# Nanobody variants against an archaeal plasmid stabilization protein

Target, a plasmid stabilization protein from Archaea: MKTVKVVLSPEAEEAYKELNKKAKNSKAEKAILNSINKKTELIKENIHYGNPIPKKLIPKEYKEKYGITNLFRVKLSHYWRMLYSLVDGETKIEILAFVLDIVDHPDYNKKFGYKKK

Starting nanobody, numbered sequentially along its chain: EVQLVESGGGLVQPGRSLTLSCAASGFTVSKAMMGWYRQAPGKQRELVALIFLLFTKYADSVKGRFTISRDNAKNSIYLQMNSLRPEDTALYYCAKKTPIVPLEPEEPKVYWGQGTQVTVSS

Structure prediction before any mutation:
């Protein structure tokens, strides 16, 4: 039986820290932060919790930057998205749900090639 | 047990090149967040280069001159240092950084090697 860890990339780490700062004075950012934490638990229970992104639609940026071959999208509060990839962990018995990005709706659209109207 | 053993430091003239090596044991470097840090006398330890999967990051002061790489078969990472300057003089450390896990109470850990001295002078 493999152990599952959810870990943040450096970019996702920055977003998570910024949300923690803003949540002190913002109901919206607090809700987003709470949804990240809740969805992290759901991913630990089922690594396929997120919606799979078809391989040909995975943004080139992610393939080149991290060398991933799979990508999952998780909806968060306030139209934010959490994007993770499943990779082998440090040991044979460990799977990482590697969170590449935690982004708002405009940034998500930009990364996936969607333009504003 | 995590162990990191640096080698390849030395005394070099400005403009020359040097390659640092770090042999790791107790874990697999290909799946770890690894880096090179340096500390000059009287200064704080600073990040030089980081590697995780295909992601690399460099301090602005070394971009274009230094290259981090990984050899999975030897379970090692390297730092190729070109166009060395006197300000690159420092004790260089290999490091394994534990990434942030949401809601985990533990602070991220960094595992350090003993360091290898690089001295750049005429």

All structures and binding effects described here are computed predictions, not experimental measurements.

## Round 1: I100V

Does shortening a side chain in the binder's CDR3 loop, with I100V, matter?

Result: The modelled interaction is essentially unchanged, and the starting design remains the incumbent, or best so far. Valine keeps isoleucine's backbone hydrogen bond with target L8 and its packing against L8 and E13, so the extra carbon appears dispensable.

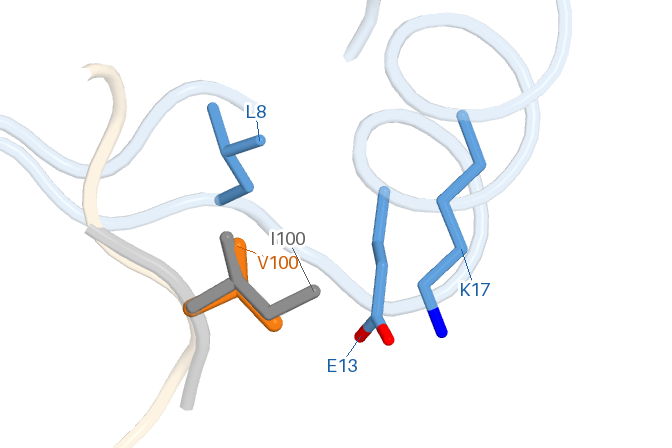
I100V, with the old side chain in gray, the new one in orange and target L8, E13 and K17 in blue. Dashes in these pictures mark polar contacts in a single prediction; some don't hold up in repeat predictions, and the text doesn't count them.

## Round 2: V101T

What happens when V101T trades a methyl group for a hydroxyl in CDR3?

Result: The modelled interaction gets stronger, and T101 is carried forward. Valine only grazes target V6 and V7, whereas threonine hydrogen-bonds to the V6 backbone. That bond plausibly outweighs the loss of some contacts in the binder's CDR2.

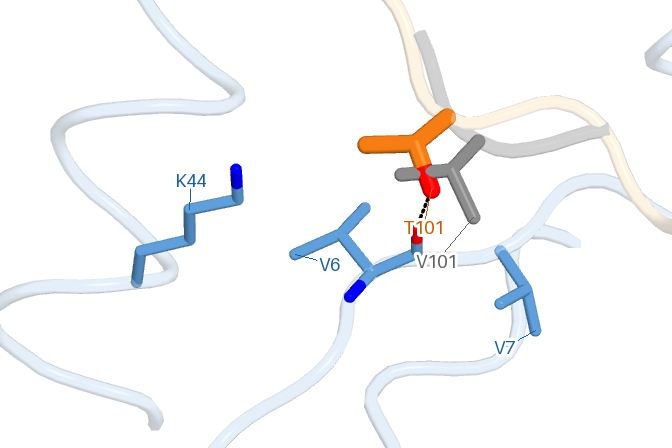
V101T beside target V6, V7 and K44.

## Round 3: L53R

How does CDR2 respond to the positive charge of L53R?

Result: Predicted strength stays level, so the incumbent stands. Leucine's contact with target L96 gives way to packing against V87 and D88 and a hydrogen bond to the D88 backbone. With binder I100 also leaving target Y16, gains and losses may cancel.

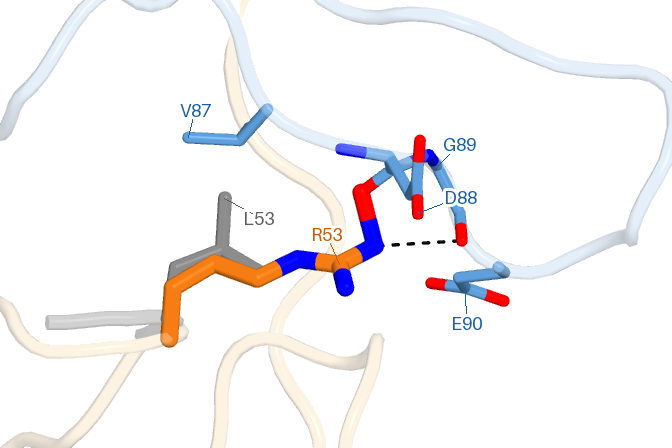
L53R near target V87, D88, G89 and E90, with the old binder overlaid on the new pose.

## Round 4: L53K and Y58L

What about lysine there, L53K, together with Y58L in the same loop?

Result: The pair makes little difference to the modelled interaction and is set aside. Lysine also exchanges target L96 for a bond to the D88 backbone, while binder position 58 loses its faint contact with target K65. A new salt bridge from binder K96 to target E90 brings no evident net benefit.

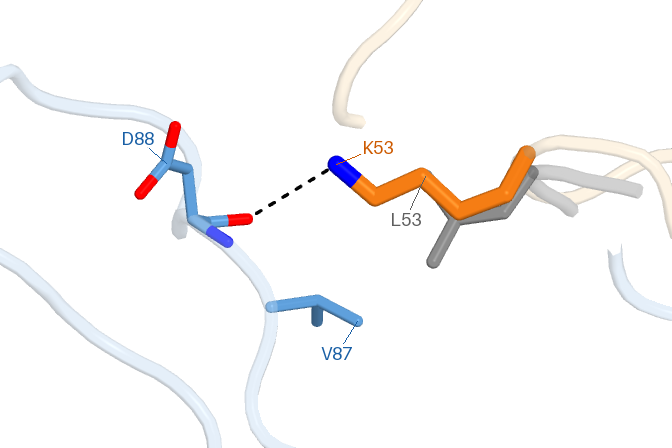
L53K near target V87 and D88, with the old binder overlaid on the new pose.

## Round 5: K57R

Does the shape of a positive group matter when CDR2 takes K57R?

Result: The modelled interaction holds steady, and K57 stays. Lysine lies against target E11 and Y66 and forms a salt bridge with E11. Arginine bridges both E11 and E14 but gives up the packing, apparently an even trade.

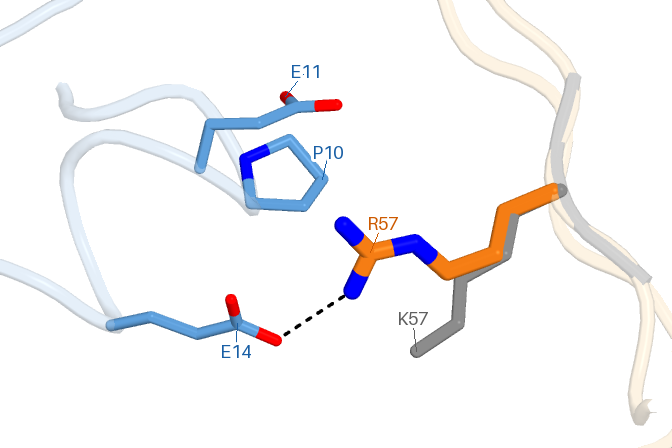
K57R near target P10, E11 and E14, with the old binder overlaid on the new pose.

## Round 6: F55H

What does a smaller, more polar ring, F55H, do in CDR2?

Result: Predicted strength hardly moves, and F55 stays. In this comparison phenylalanine touches target I68, S85, V87 and F98. Histidine instead meets P10 and Y66 and hydrogen-bonds to E11 and, through its backbone, K65. The loop seems to have more than one comparable placement.

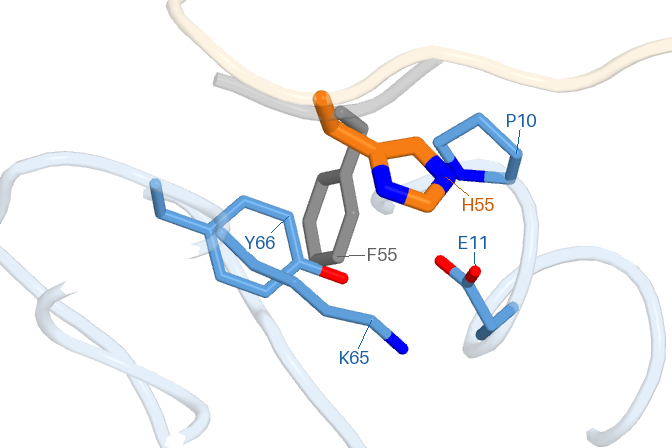
F55H near target P10, E11, K65 and Y66, with the old binder overlaid on the new pose.

## Round 7: L103G

What follows when L103G removes a CDR3 side chain altogether?

Result: A stronger modelled interaction makes this the incumbent. Leucine rests against target N37 and E41, while glycine's backbone hydrogen-bonds to Y16 and N37. Binder E104 also gains a salt bridge with target K44. Glycine's small size and flexibility may let the loop settle against these helices.

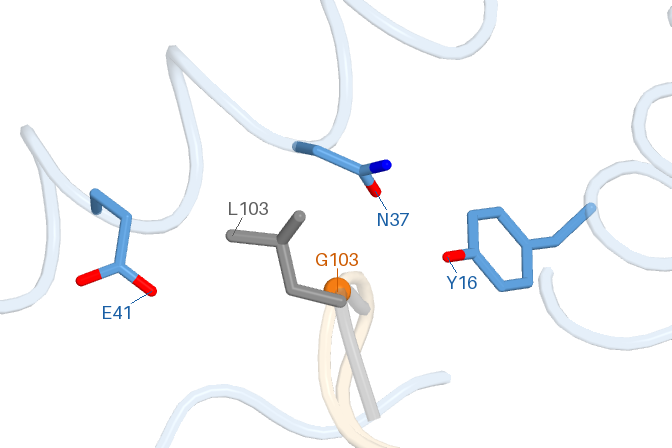
L103G beside target Y16, N37 and E41.

## Round 8: L50D and F55L

How does CDR2 fare with an added acid, L50D, and a ring removed, F55L?

Result: The modelled interaction gets weaker, and both replacements are dropped. Aspartate loses leucine's contact with target P10. Binder L55 still touches target P10, K65 and Y66, but lacks the E11 contact and the backbone bond with K65. Either replacement could be responsible.

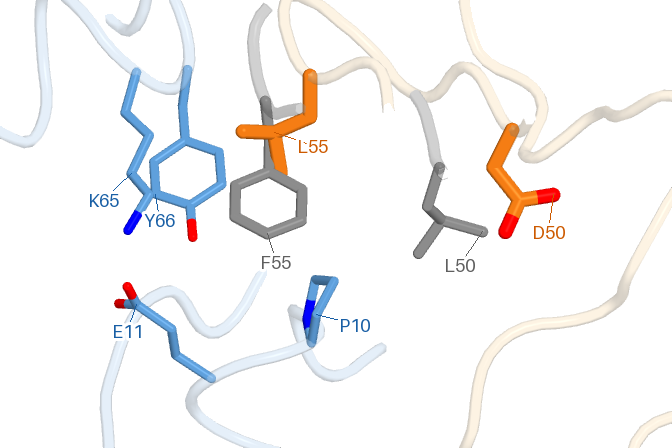
L50D and F55L beside target P10, E11, K65 and Y66.

## Round 9: I100R and G103L

Suppose CDR3 gains a charge through I100R while G103L restores leucine: what then?

Result: Little changes in predicted strength, and the incumbent stays. Arginine keeps isoleucine's contacts and adds a salt bridge with target E13, but approaches the like-charged K17. Binder L103 trades the hydrogen bond to target N37 for packing. Opposing effects may be balancing out.

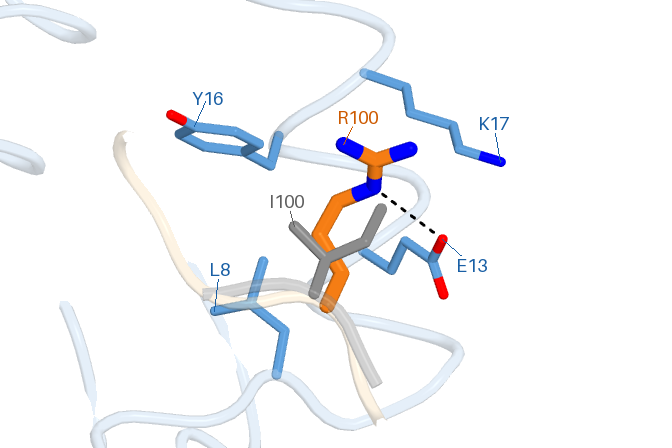
I100R beside target L8, E13, Y16 and K17.

## Round 10: K31R

Is CDR1 sensitive to the conservative replacement K31R?

Result: The modelled interaction is about as strong as before, so K31 remains. Lysine lies along target G89 and E90, whereas arginine only brushes E90, suggesting that this packing contributes little.

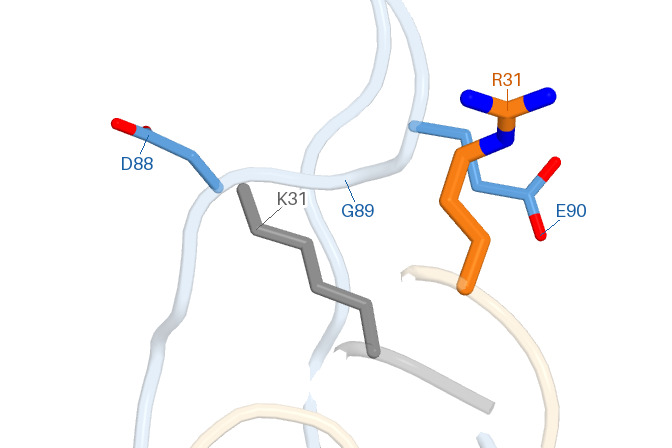
K31R beside target D88, G89 and E90.

## Round 11: I100G and G103P

What if I100G loosens CDR3 at one point and G103P stiffens it at another?

Result: Together they weaken the modelled interaction, and neither is kept. Glycine retains the backbone bond with target L8 but loses packing against L8, E13 and Y16. Proline touches target N37 without hydrogen-bonding to it, and binder T101 loses its bond to target V6. The cost cannot be assigned to one replacement.

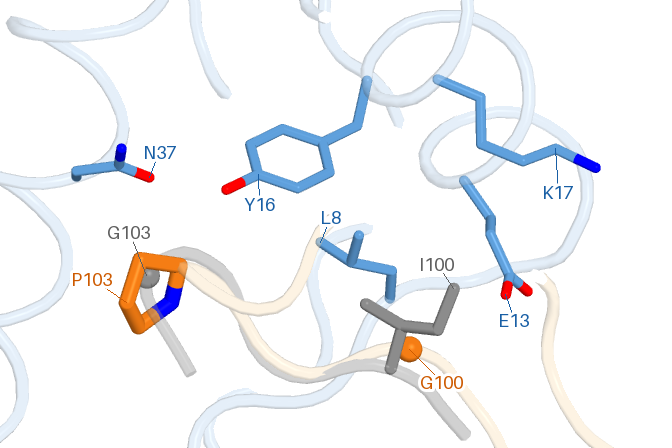
I100G and G103P beside target L8, E13, Y16, K17 and N37.

## Round 12: P102H and E106H

How do two CDR3 histidines, P102H and E106H, affect the design?

Result: The modelled interaction becomes far weaker, and the incumbent stands. Binder P102 normally nestles among target L8, Y16, I36 and T40, while binder E106 only skims target Y16. The variant cannot be placed reliably, so its contacts offer no explanation.

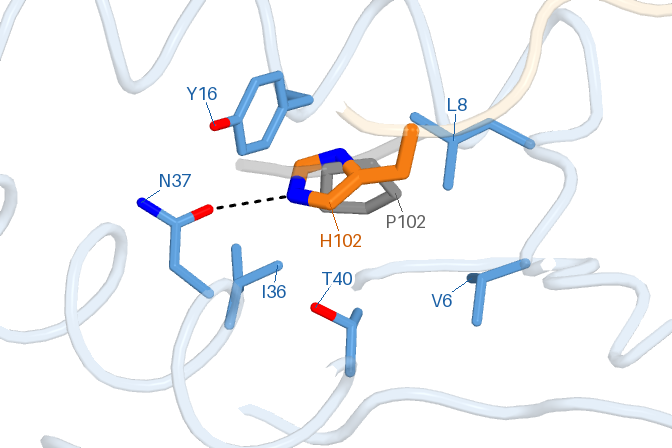
P102H with target V6, L8, Y16, I36, N37 and T40.

## Round 13: P102H

What does P102H do alone?

Result: Again the modelled interaction is far weaker, so proline stays. This replacement is enough for a large loss, and once more no dependable pose emerges. Histidine is probably too bulky and polar for proline's largely hydrophobic niche, and it also removes a constraint on the loop's backbone.

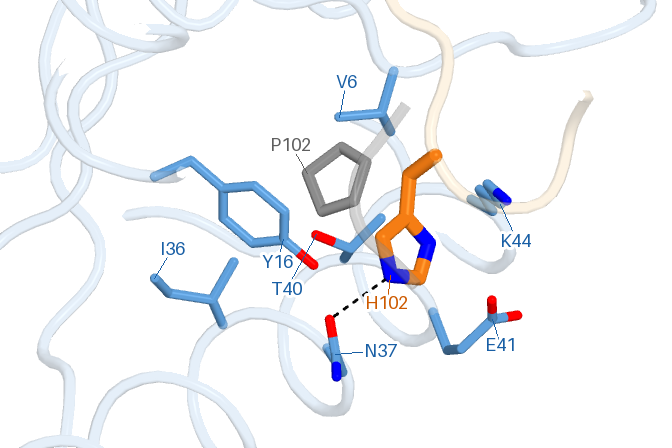
P102H with target residues including Y16, I36, N37 and T40.

## Round 14: T98E and E106L

What comes of adding one CDR3 acid with T98E and removing another with E106L?

Result: The modelled interaction strengthens, and both join the incumbent. Binder L106 packs against target Y16 and N20, where glutamate made only marginal contact with Y16. Position 98 goes from no lasting contact to grazing target E13, and binder I100 gains a backbone bond to that same residue, although binder E104 loses its salt bridge. Leucine against the aromatic ring is a plausible cause, but neither replacement is tested alone.

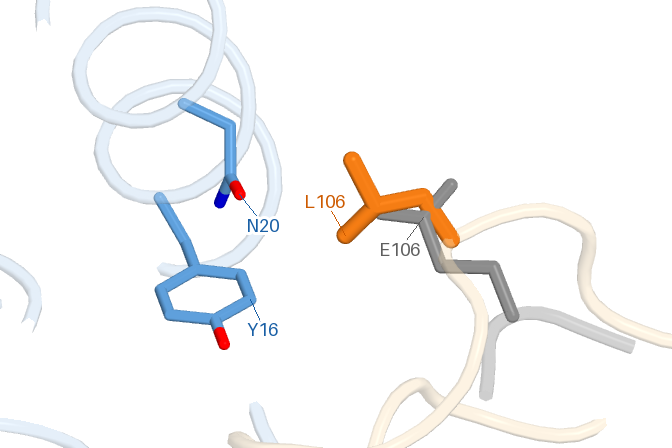
E106L beside target Y16 and N20.

## Round 15: F55T and K97R

Where do F55T in CDR2 and K97R in CDR3 take the design?

Result: This variant has the stronger modelled interaction and becomes the incumbent. Threonine keeps contact with target Y66, leaves P10 and K65, and reaches F98. Arginine preserves lysine's salt bridge with target E13. Binder F52 and K57 now meet target P10, and binder L54 meets target F98. This repacking may explain the gain, though the credit belongs to the pair.

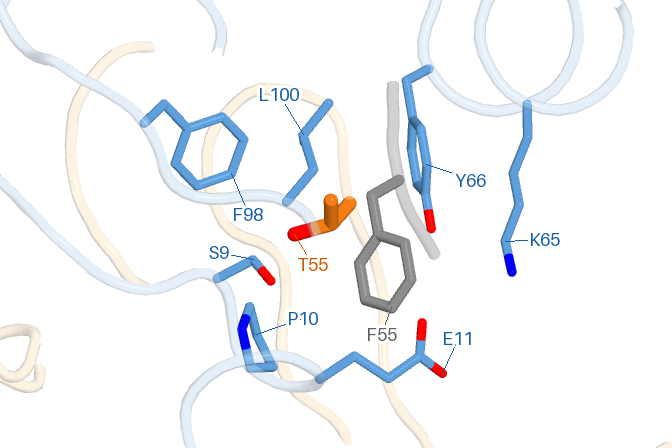
F55T among target residues including P10, K65, Y66 and F98.

## Round 16: P99D

What happens when P99D exchanges a CDR3 proline for an acid?

Result: The modelled interaction weakens, so P99 is retained. Aspartate keeps the contact with target V7 and adds a salt bridge with K5. However, neighboring binder I100 loses its bond to target E13 and its packing against Y16, suggesting that proline helps hold the loop in shape.

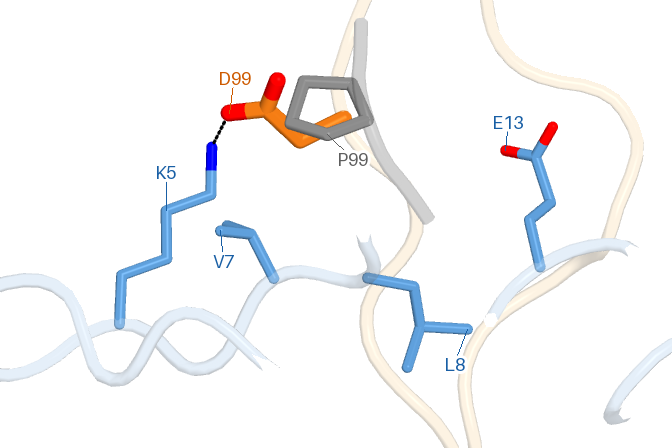
P99D beside target K5, V7, L8 and E13.

## Round 17: L54Q and P102Q

How does glutamine serve in both CDR2 and CDR3, as L54Q and P102Q?

Result: A much weaker modelled interaction leaves the incumbent in place. Binder Q54 keeps target Y66 and touches G67 but loses I68 and F98. Binder Q102 hydrogen-bonds to target N37 yet abandons L8, Y16 and I36. Both give up hydrophobic contacts, and round 13 makes position 102 a likely contributor.

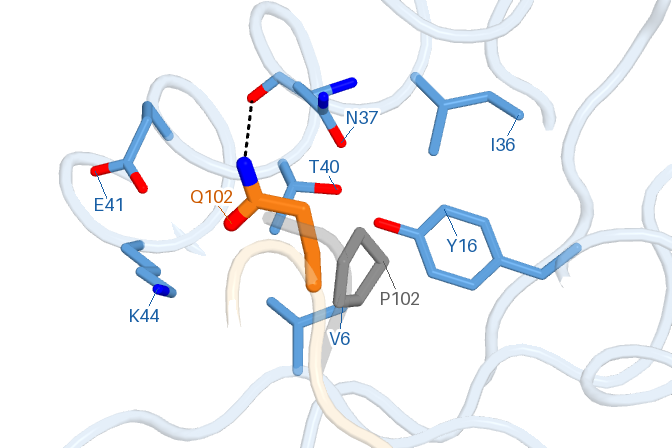
P102Q with target residues including Y16, I36, N37 and T40.

## Round 18: I100R and T101L

What does I100R do when its CDR3 partner is T101L?

Result: The modelled interaction weakens sharply, and the pair is discarded. Arginine again pairs with target E13 close to K17. Leucine touches target V7 but lacks the hydroxyl that bonds to V6, and binder L106 loses target Y16 and N20. Since I100R is tolerated in round 9, suspicion falls on T101L, although the surrounding sequence differs.

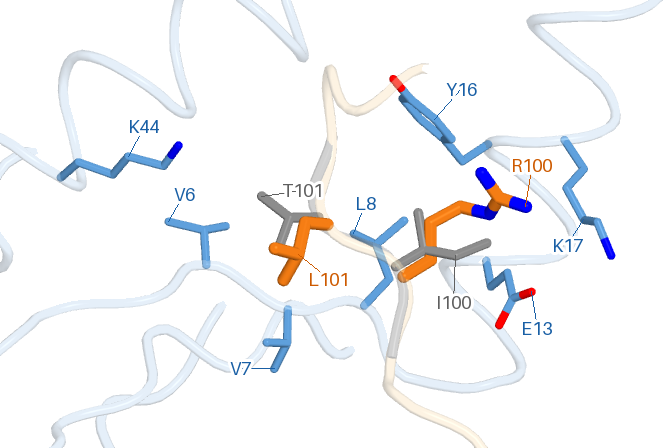
I100R and T101L with target residues including V6, V7, E13 and K17.

## Round 19: I100G

What is the effect of I100G by itself in CDR3?

Result: The modelled interaction is weaker, and isoleucine stays. The backbone bond with target L8 survives, but the bond to E13 and the packing against L8, E13 and Y16 disappear. Together with the tolerance for valine, this suggests that the position needs a side chain to cover that surface.

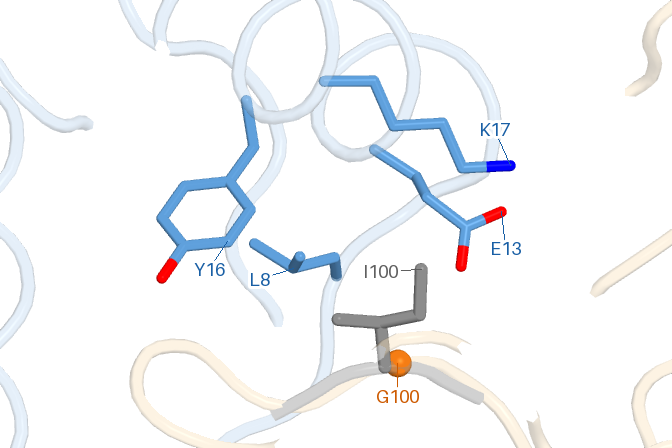
I100G beside target L8, E13, Y16 and K17.

## The overall best design

The incumbent from round 15 ranks highest, carrying F55T, K97R, T98E, V101T, L103G and E106L. Its modelled interaction is far stronger than that of the starting design, and its interface is predicted with moderate confidence.

Final sequence: EVQLVESGGGLVQPGRSLTLSCAASGFTVSKAMMGWYRQAPGKQRELVALIFLLTTKYADSVKGRFTISRDNAKNSIYLQMNSLRPEDTALYYCAKREPITPGEPLEPKVYWGQGTQVTVSS

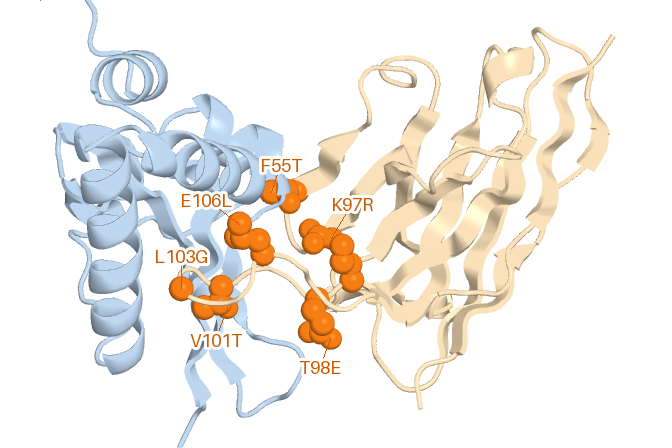
The whole final complex, with the target in pale blue, the binder in pale orange and side chains that differ from the start as orange spheres.

## What this target wants from a binder

The predictions favor a CDR3 that follows the target strand from V6 to L8 and fits against the neighboring helices. Binder position 100 needs a side chain that packs, such as isoleucine or valine, while its backbone bonds to target L8. Threonine suits position 101, where it can bond to the backbone of target V6. Proline is preferred at 99 and especially at 102, among target L8, Y16, I36 and T40. Glycine is favored at 103, and leucine at 106, alongside E98, covers target Y16 and N20.

In CDR2, the favored design sets hydrophobic L50, F52, L53 and L54, with the smaller T55, against a surface including target P10, Y66 and F98. Positive binder residues K57 and R97 pair with target E14 and E13, respectively. Binder positions 31, 53 and 57 tolerate the alternatives tried.

The predictions argue against larger polar residues at binder position 102, glycine at 100 and aspartate at 99. Paired replacements also cast doubt on leucine at 101 and polar residues at 50 and 54. An extra salt bridge is no assurance of stronger predicted binding, particularly when it costs close packing or backbone hydrogen bonds.